# Mutations in a nanobody designed against a cytidyltransferase-like protein

The target was a cytidyltransferase-like domain-containing protein from the Patescibacteria group.

Target sequence: MTTVLAFGTFDAFHHGHEFFLASANKLGDRLVVGVARDAHILALKGRLPVQNERERLASLRDHPMVAKAVLCDERLGTYEILNVVQPDIIAIGHDQDALRMDLKRWLTETGRSIRMEQIAIYD

Starting nanobody, numbered sequentially rather than by an antibody scheme: QVQLVETGGGLVQPGGSLRLSCTASGFTFSKYFMTWYRQAPGKQRELVAVITAGGGIPNYTDSVRGRFTISRDNTKNMVYLQMNSLKPEDTAVYYCNVEASDSWGQGTQVTVSS

A model of the two together, with the target as the first chain:
């Protein structure tokens, strides 16, 4: 069984999110989604999403392609979600370069190896 | 063990001011964002303000922007919330937190009533 982990805010769910999830879902047998927390979004972006984290989480848990949705870690940069989910593949969106770079750093520092796959942009 | 102690709450008239304090221990305070939340009766706990580590960059939810000021003192392991132009809808128990953790103090009651 191949577990895929994807990350995102998923605010006001739209066709771009649908394409991303469908593409990530094709990489394996089970898709788990890590949903960004409001505190971290406010800290990093200076504005809250339209939907709070509980609403965004609930929306994803109802999605037929999502096997499990969880909130991301309580503190940035801990990546404890990787120990809990134990993904075989991490799906990275085209607008997630900062995440990709920080994940590579973290994997190198911890001696871990997890396959990362970048998802094509939706046109 | 993370410990968070909130003080400075009280009863104040609309338009008044209060300064909340939070003493933090059990973690390396200067490495983490600090947050304030509030919970009004019958409502879910909601985010109010955040301040980044190092540089101390504040951000606020729209309901408090321009009225509340979050600040921190890394030498004393304290975070503050200066609340000005208080409104009845600001009535709540206020909690500080380390980022989005599930470790909560007792909170401090703020009541804004005419």

All structures and binding outcomes described here were predicted by computer, and none was measured.

## Trial 1: E99Q

Glu99, in the nanobody's CDR3, hydrogen-bonded to the target's His40 and to the backbone of Leu76, and lay against Arg75. With glutamine in its place, the nanobody was predicted to bind much more weakly than the starting design. No reliable bound arrangement emerged. Glutamine keeps the length of glutamate but not its charge, so a polar side chain here may have needed that charge to pair well with His40 near the positive Arg75.

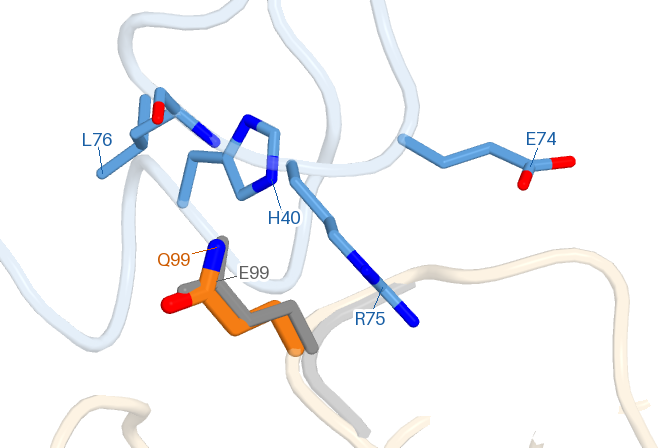
E99Q beside target His40, Glu74, Arg75 and Leu76, with the old side chain gray, the new one orange and target residues blue. Throughout, dashed lines are the polar contacts of just the one model drawn; the text goes by what most predictions agree on, which may be fewer bonds.

## Trial 2: Y32T and F33Y

In CDR1, Tyr32 rested on the target's Arg75, while Phe33 sat against His40, Ala43 and Leu76. Changing both gave far weaker predicted binding than the start, and the complex could not be modelled with confidence. A hydroxyl added at 33 might have been poorly accommodated on this largely nonpolar patch, but the two mutations were not separated.

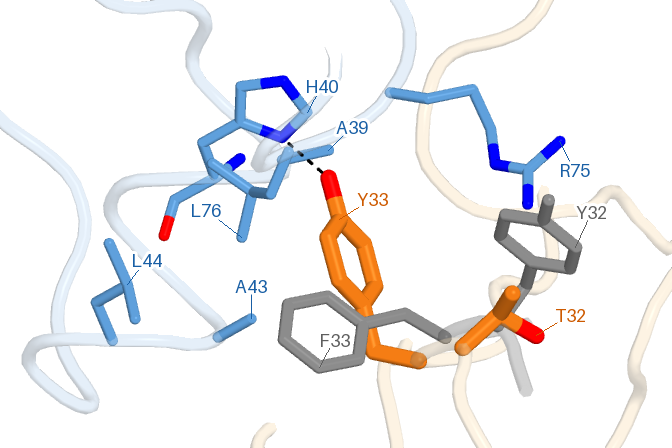
Y32T and F33Y with target His40, Ala43, Arg75 and Leu76.

## Trial 3: V98I and S101A

Val98 of CDR3 leaned on the target's Arg75, and Ser101 only grazed Glu74. The double mutant was predicted to bind more tightly and became the best design so far. Ile98 and Ala101 kept the contacts of their predecessors, and the nanobody's Ala100 now also reached target Arg37. A small resettling of CDR3 may have been responsible, though neither mutation could be credited alone.

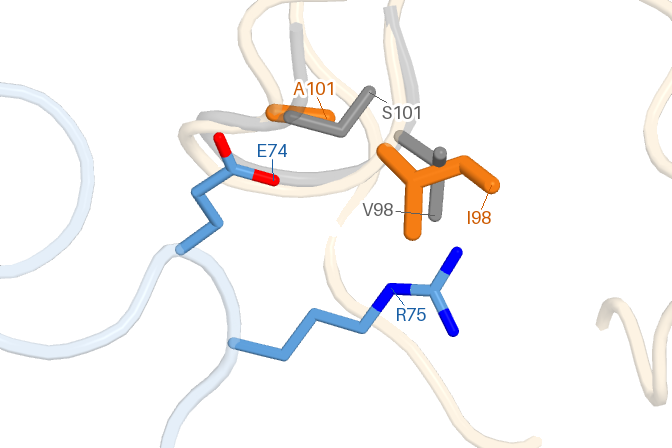
V98I and S101A next to target Glu74 and Arg75.

## Trial 4: E99N and A100G

Glu99 still engaged the target's His40, Arg75 and Leu76. Its neighbour Ala100 touched Arg37 and Glu74, sharing a backbone-to-backbone hydrogen bond with the latter. Predicted binding fell far below that of the best design so far, and no dependable complex was found. The pair removed a charge, shortened both side chains and probably loosened the loop, any of which could have contributed.

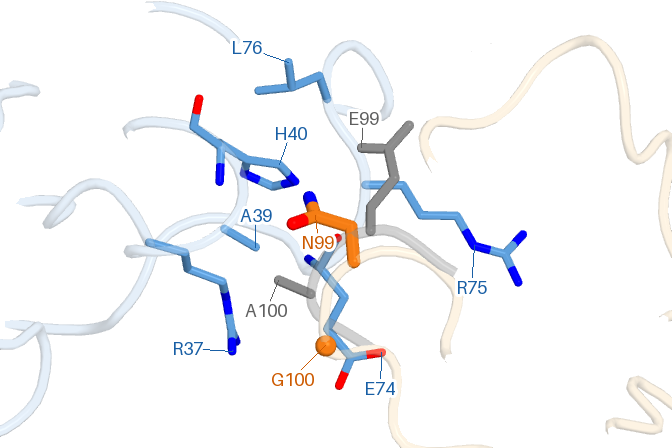
E99N and A100G, overlaid on the earlier pose, with target Arg37, His40, Glu74 and Arg75.

## Trial 5: G56S and E99N

Gly56, in CDR2, had no lasting contact with the target, whereas Glu99 bridged target His40 and Leu76. This variant was predicted to bind far more weakly, with its placement left uncertain. The mutation at 99 was the likelier cause, since it altered a direct contact, although replacing a glycine can also strain a loop.

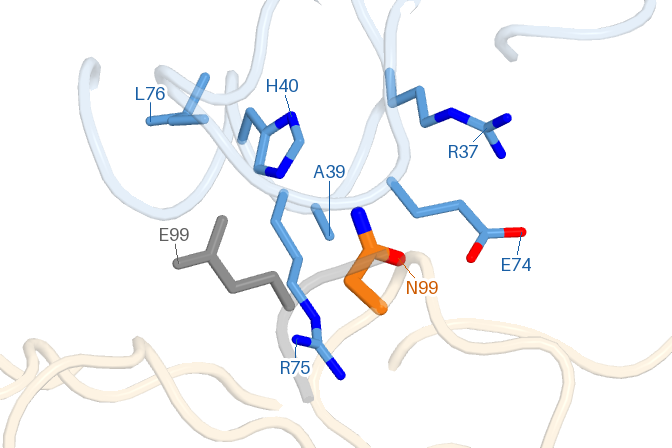
E99N, overlaid on the earlier pose, near target His40, Arg75 and Leu76.

## Trial 6: E99N

Here asparagine alone replaced Glu99, the hydrogen-bonding partner of target His40 and the Leu76 backbone. The result was much weaker predicted binding and no credible complex. This mutation was therefore enough to account for the losses in trials 4 and 5. Being shorter and neutral, asparagine probably could not reproduce the glutamate's bonds, yet remained a polar group in need of partners.

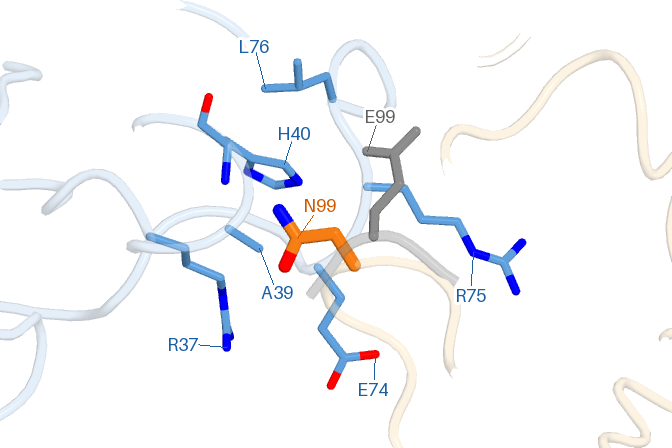
E99N, superposed on the earlier pose, among target Arg37, His40, Glu74 and Leu76.

## Trial 7: I98E and E99Q

Ile98 and Glu99 both lay against the target's Arg75, with Glu99 also bonded to His40 and Leu76. The mutations in effect moved the negative charge back one residue. The nanobody was expected to bind far more weakly, and it had no well-defined position on the target. An acid at 98 evidently did not make up for glutamine at 99, despite the nearby arginine.

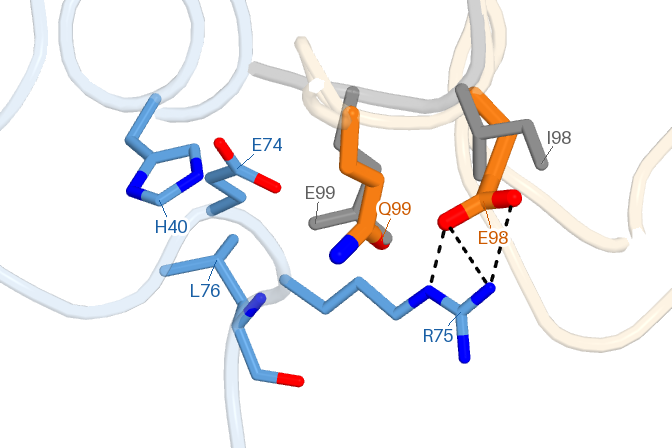
I98E and E99Q with target His40, Glu74, Arg75 and Leu76.

## Trial 8: P58A and E99N

Pro58 of CDR2 made no persistent target contact, while Glu99 held its links to target His40, Arg75 and Leu76. Together the mutations weakened predicted binding relative to the best design so far, though less severely than E99N alone.

A complex was obtained, in which Asn99 hydrogen-bonded to His40 and the Glu74 backbone, bonded to Arg37 through its own backbone, and touched Ala39. The nanobody's Lys31 gained contact with target Arg75, and Val50 with Ala39, but Ala100 lost its contact with Arg37 and its backbone bond to Glu74. CDR3 thus seemed to have shifted at some cost. The contacts did not explain how Ala58, still away from the target, softened the loss.

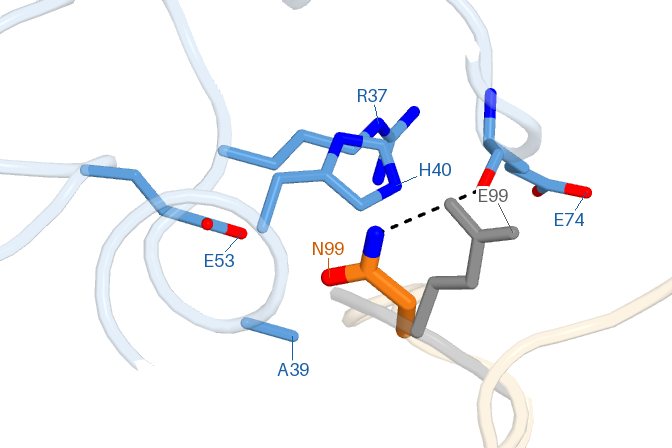
E99N, with the old binder laid onto the new pose, near target Arg37, Ala39, His40 and Glu74.

## Trial 9: A53S and E99N

Ala53 was another CDR2 residue without a regular partner on the target. It became serine, while Glu99, bonded to target His40 and Leu76, became asparagine. Much weaker binding was predicted, and the model settled on no convincing complex. Serine at 53 offered no apparent compensation for Asn99.

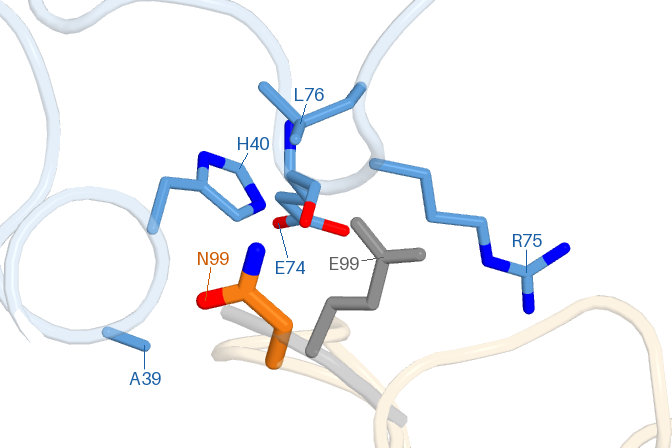
E99N, overlaid on the earlier pose, beside target Ala39, His40, Arg75 and Leu76.

## Trial 10: I98V and A100G

Ile98, which touched target Arg75, reverted to valine, and Ala100, which lay against Arg37 and Glu74, lost its methyl group. These trims left the nanobody predicted to bind far more weakly, without a trustworthy bound structure. Valine had been tolerated in the starting design, which cast more suspicion on the glycine.

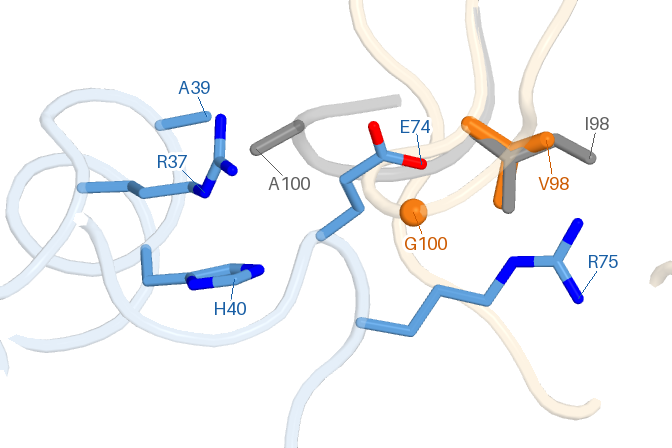
I98V and A100G, overlaid on the earlier pose, with target Arg37, Glu74 and Arg75.

## Trial 11: A100G

Ala100 was changed on its own, at the point where CDR3 met target Arg37 and paired with the backbone of Glu74. Predicted binding dropped sharply and the docking became unreliable, so this mutation sufficed to explain trial 10. Glycine can form the same backbone hydrogen bond, but it probably lost the methyl's packing and made the loop harder to hold in the bonding conformation.

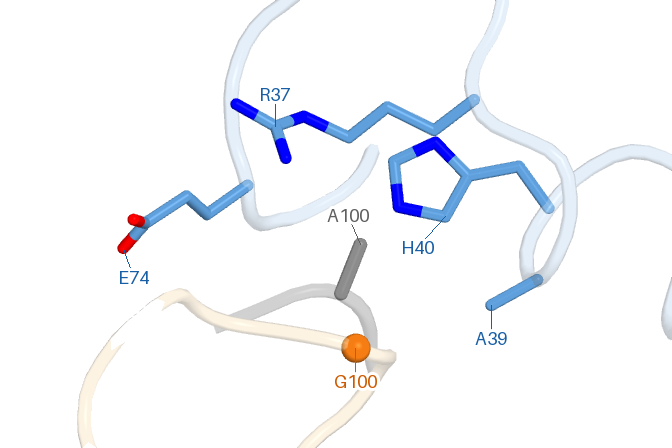
A100G among target Arg37, Ala39, His40 and Glu74.

## Trial 12: I98V and E99N

Both Ile98, on target Arg75, and Glu99, spanning His40 and Leu76, were shortened. The variant was computed to bind much more weakly than the best design so far, and no secure binding mode was found. The result resembled E99N alone and revealed little about position 98.

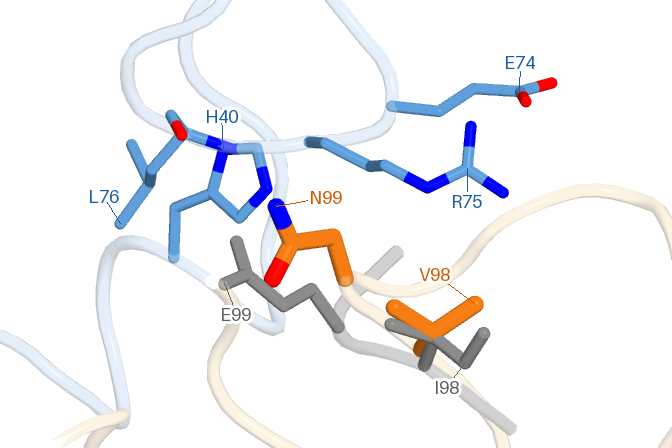
I98V and E99N near target His40, Glu74, Arg75 and Leu76.

## Trial 13: Y32N and I98Q

Tyr32 in CDR1 and Ile98 in CDR3 both pressed on the target's Arg75, and both were exchanged for amides. Tighter binding was predicted, and this variant, which retained Ala101, became the best design so far. Asn32 and Gln98 only brushed Arg75, so the contacts did not explain the gain. Smaller or more polar groups may have suited the charged Glu74–Arg75 loop, but the share of each mutation was unknown.

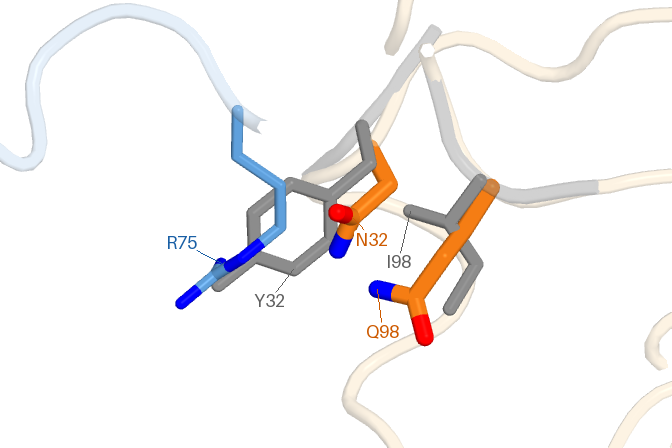
Y32N and I98Q beside target Arg75.

## Trial 14: N32P and A100V

Asn32 made only glancing contact with target Arg75, while Ala100 fitted against Arg37 and bonded to the Glu74 backbone. With proline and valine at these positions, the nanobody was predicted to bind far more weakly and could not be placed with confidence. Proline may have distorted CDR1, or the branched valine may have crowded the backbone pairing. Neither was tested alone.

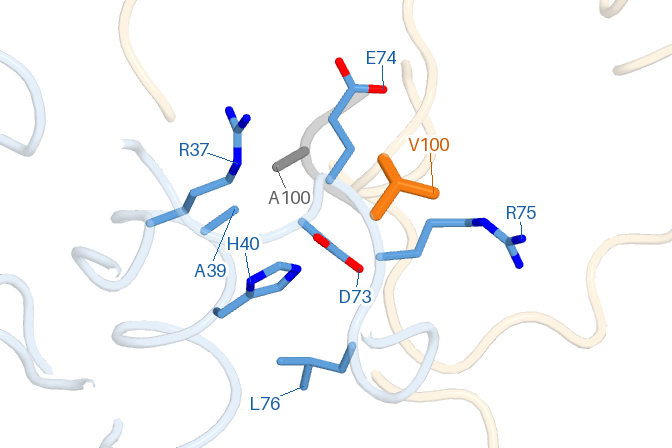
A100V, overlaid on the earlier pose, with target Arg37, Asp73, Glu74 and Arg75.

## Trial 15: E99N

In the design carrying Asn32 and Gln98, Glu99 still bonded to target His40 and the Leu76 backbone and touched Arg75. Substituting asparagine made predicted binding much weaker and left the complex unresolved. The new neighbours had apparently not made the site any more receptive to a short amide.

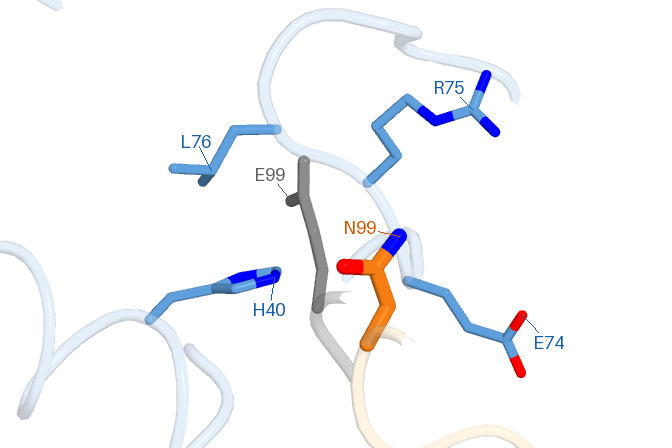
E99N with target His40, Glu74, Arg75 and Leu76.

## Trial 16: N59L

Asn59, in CDR2, hydrogen-bonded to the backbone of the target's helical Leu42 and Ala43, and nestled against Leu42 and Gly46. The leucine variant was predicted to bind far more weakly, with no reliable complex. Leucine is similar in size but cannot hydrogen-bond through its side chain, so it probably left the carbonyls at the helix end without a partner.

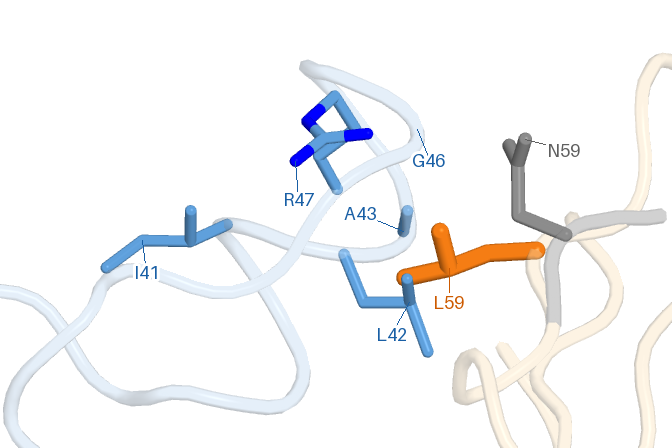
N59L, overlaid on the earlier pose, near target Leu42, Ala43 and Gly46.

## Trial 17: E99V

Glu99, with its hydrogen bonds to target His40 and Leu76 and its contact with Arg75, was replaced by a small, branched hydrocarbon. The nanobody was predicted to bind more tightly, and E99V was carried forward into the best design so far.

Val99 packed among the target's Arg37, Ala39, His40 and Glu74, and its backbone hydrogen-bonded to Glu74. The nanobody's Asn32 gained a hydrogen bond and packing with Glu74, and framework Leu47 reached target Leu48. In exchange, framework Gln44 lost a hydrogen bond to target Arg54, and Asn59 no longer packed on Leu42 and Gly46.

The negative charge was therefore dispensable. Position 99 seemed to allow two solutions, a glutamate reaching polar partners or a compact nonpolar group filling the adjacent recess. The neutral amides probably did neither job well.

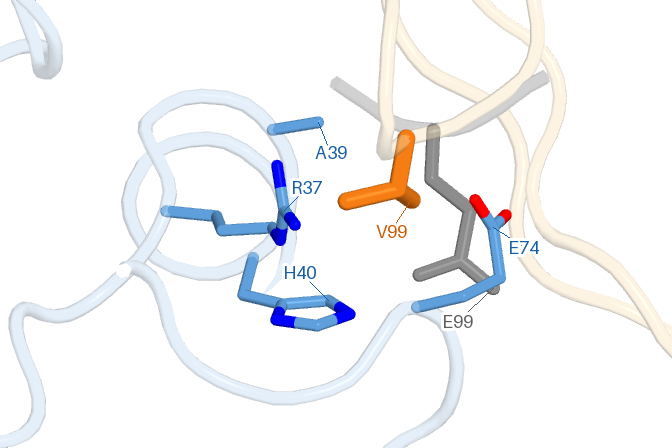
E99V, with the old binder laid onto the new pose, among target Arg37, Ala39, His40 and Glu74.

## Trial 18: N59D

Asn59, still bonded to the backbone of target Leu42 and Ala43, was changed to the similarly shaped aspartate. A large loss of binding was predicted, and the bound arrangement became uncertain. Aspartate lacks the amide's donor hydrogens and would face backbone carbonyls with a negative charge. Together with N59L, this suggested that the site needed a hydrogen-bond donor.

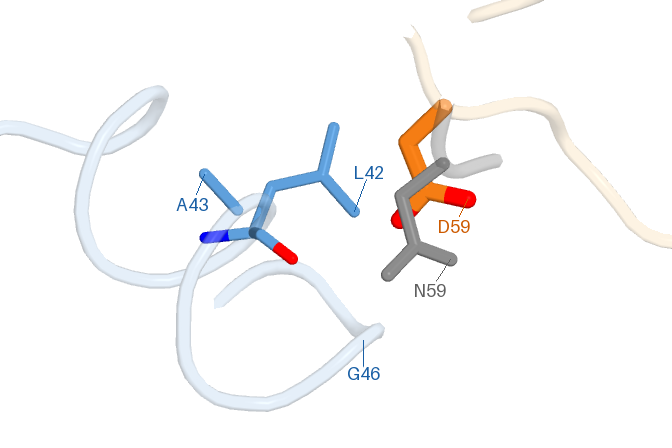
N59D beside target Leu42, Ala43 and Gly46.

## Trial 19: K31T and N59G

Lys31 of CDR1 lay close to the similarly charged target Arg75, and Asn59 held the backbone of Leu42 and Ala43. The double mutant was predicted to bind much more weakly than the best design so far.

A complex was still modelled, with Thr31 just touching Arg75 and Gly59 just touching Leu42. The nanobody's Ala100 gained packing on target Glu74, but Asn32 lost its hydrogen bond to Glu74 and Thr61 its contact with Leu42. Losing the Asn59 bonds probably outweighed any relief of charge repulsion, although K31T was not tested separately.

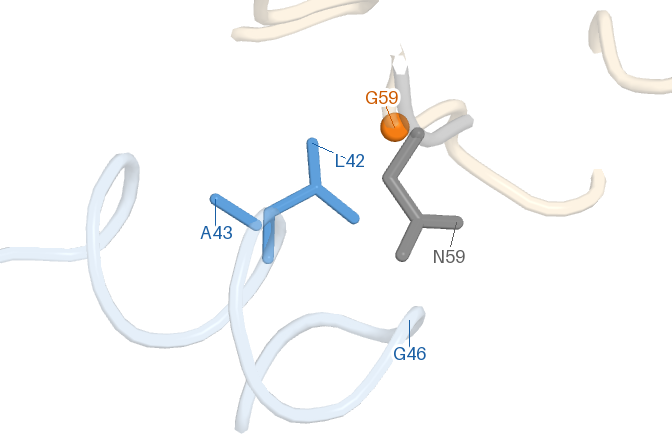
N59G near target Leu42, Ala43 and Gly46.

## The resulting design and what the target favored

The best design overall came from trial 17 and carried Y32N, V98Q, E99V and S101A. It was predicted to bind far more tightly than the starting nanobody, through a confidently modelled interface.

Final sequence: QVQLVETGGGLVQPGGSLRLSCTASGFTFSKNFMTWYRQAPGKQRELVAVITAGGGIPNYTDSVRGRFTISRDNTKNMVYLQMNSLKPEDTAVYYCNQVAADSWGQGTQVTVSS

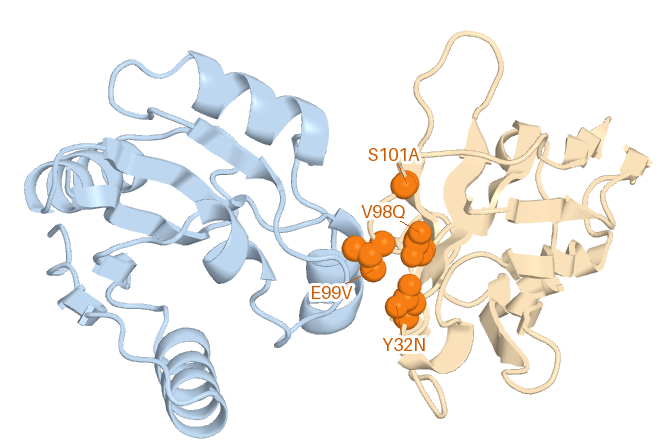
The final complex, with the target pale blue, the binder pale orange and side chains that differ from the start as orange spheres.

The predictions favored a compact CDR3 fitted between the target's Arg37–His40 segment and Glu74, with backbone hydrogen bonds to Glu74 from nanobody positions 99 and 100. Valine did best at 99, glutamate was workable, and asparagine and glutamine were disfavored. Alanine was preferred at 100, where glycine was costly and valine fared poorly in its one pairing. Beside the target's Glu74–Arg75 loop, the amides Asn32 and Gln98 were favored as a pair over bulkier or nonpolar residues.

Along the target's Asp38–Ala43 helix and the loop after it, the modelled interface used nonpolar packing from the nanobody's Phe33, Val50 and framework Leu47, supported by Thr61 and by a bond from Arg65 to the target's Gly46 backbone. None of these was varied alone. At nanobody position 59, the predictions favored asparagine as a donor to the backbone of target Leu42 and Ala43, and argued against nonpolar, acidic or absent side chains.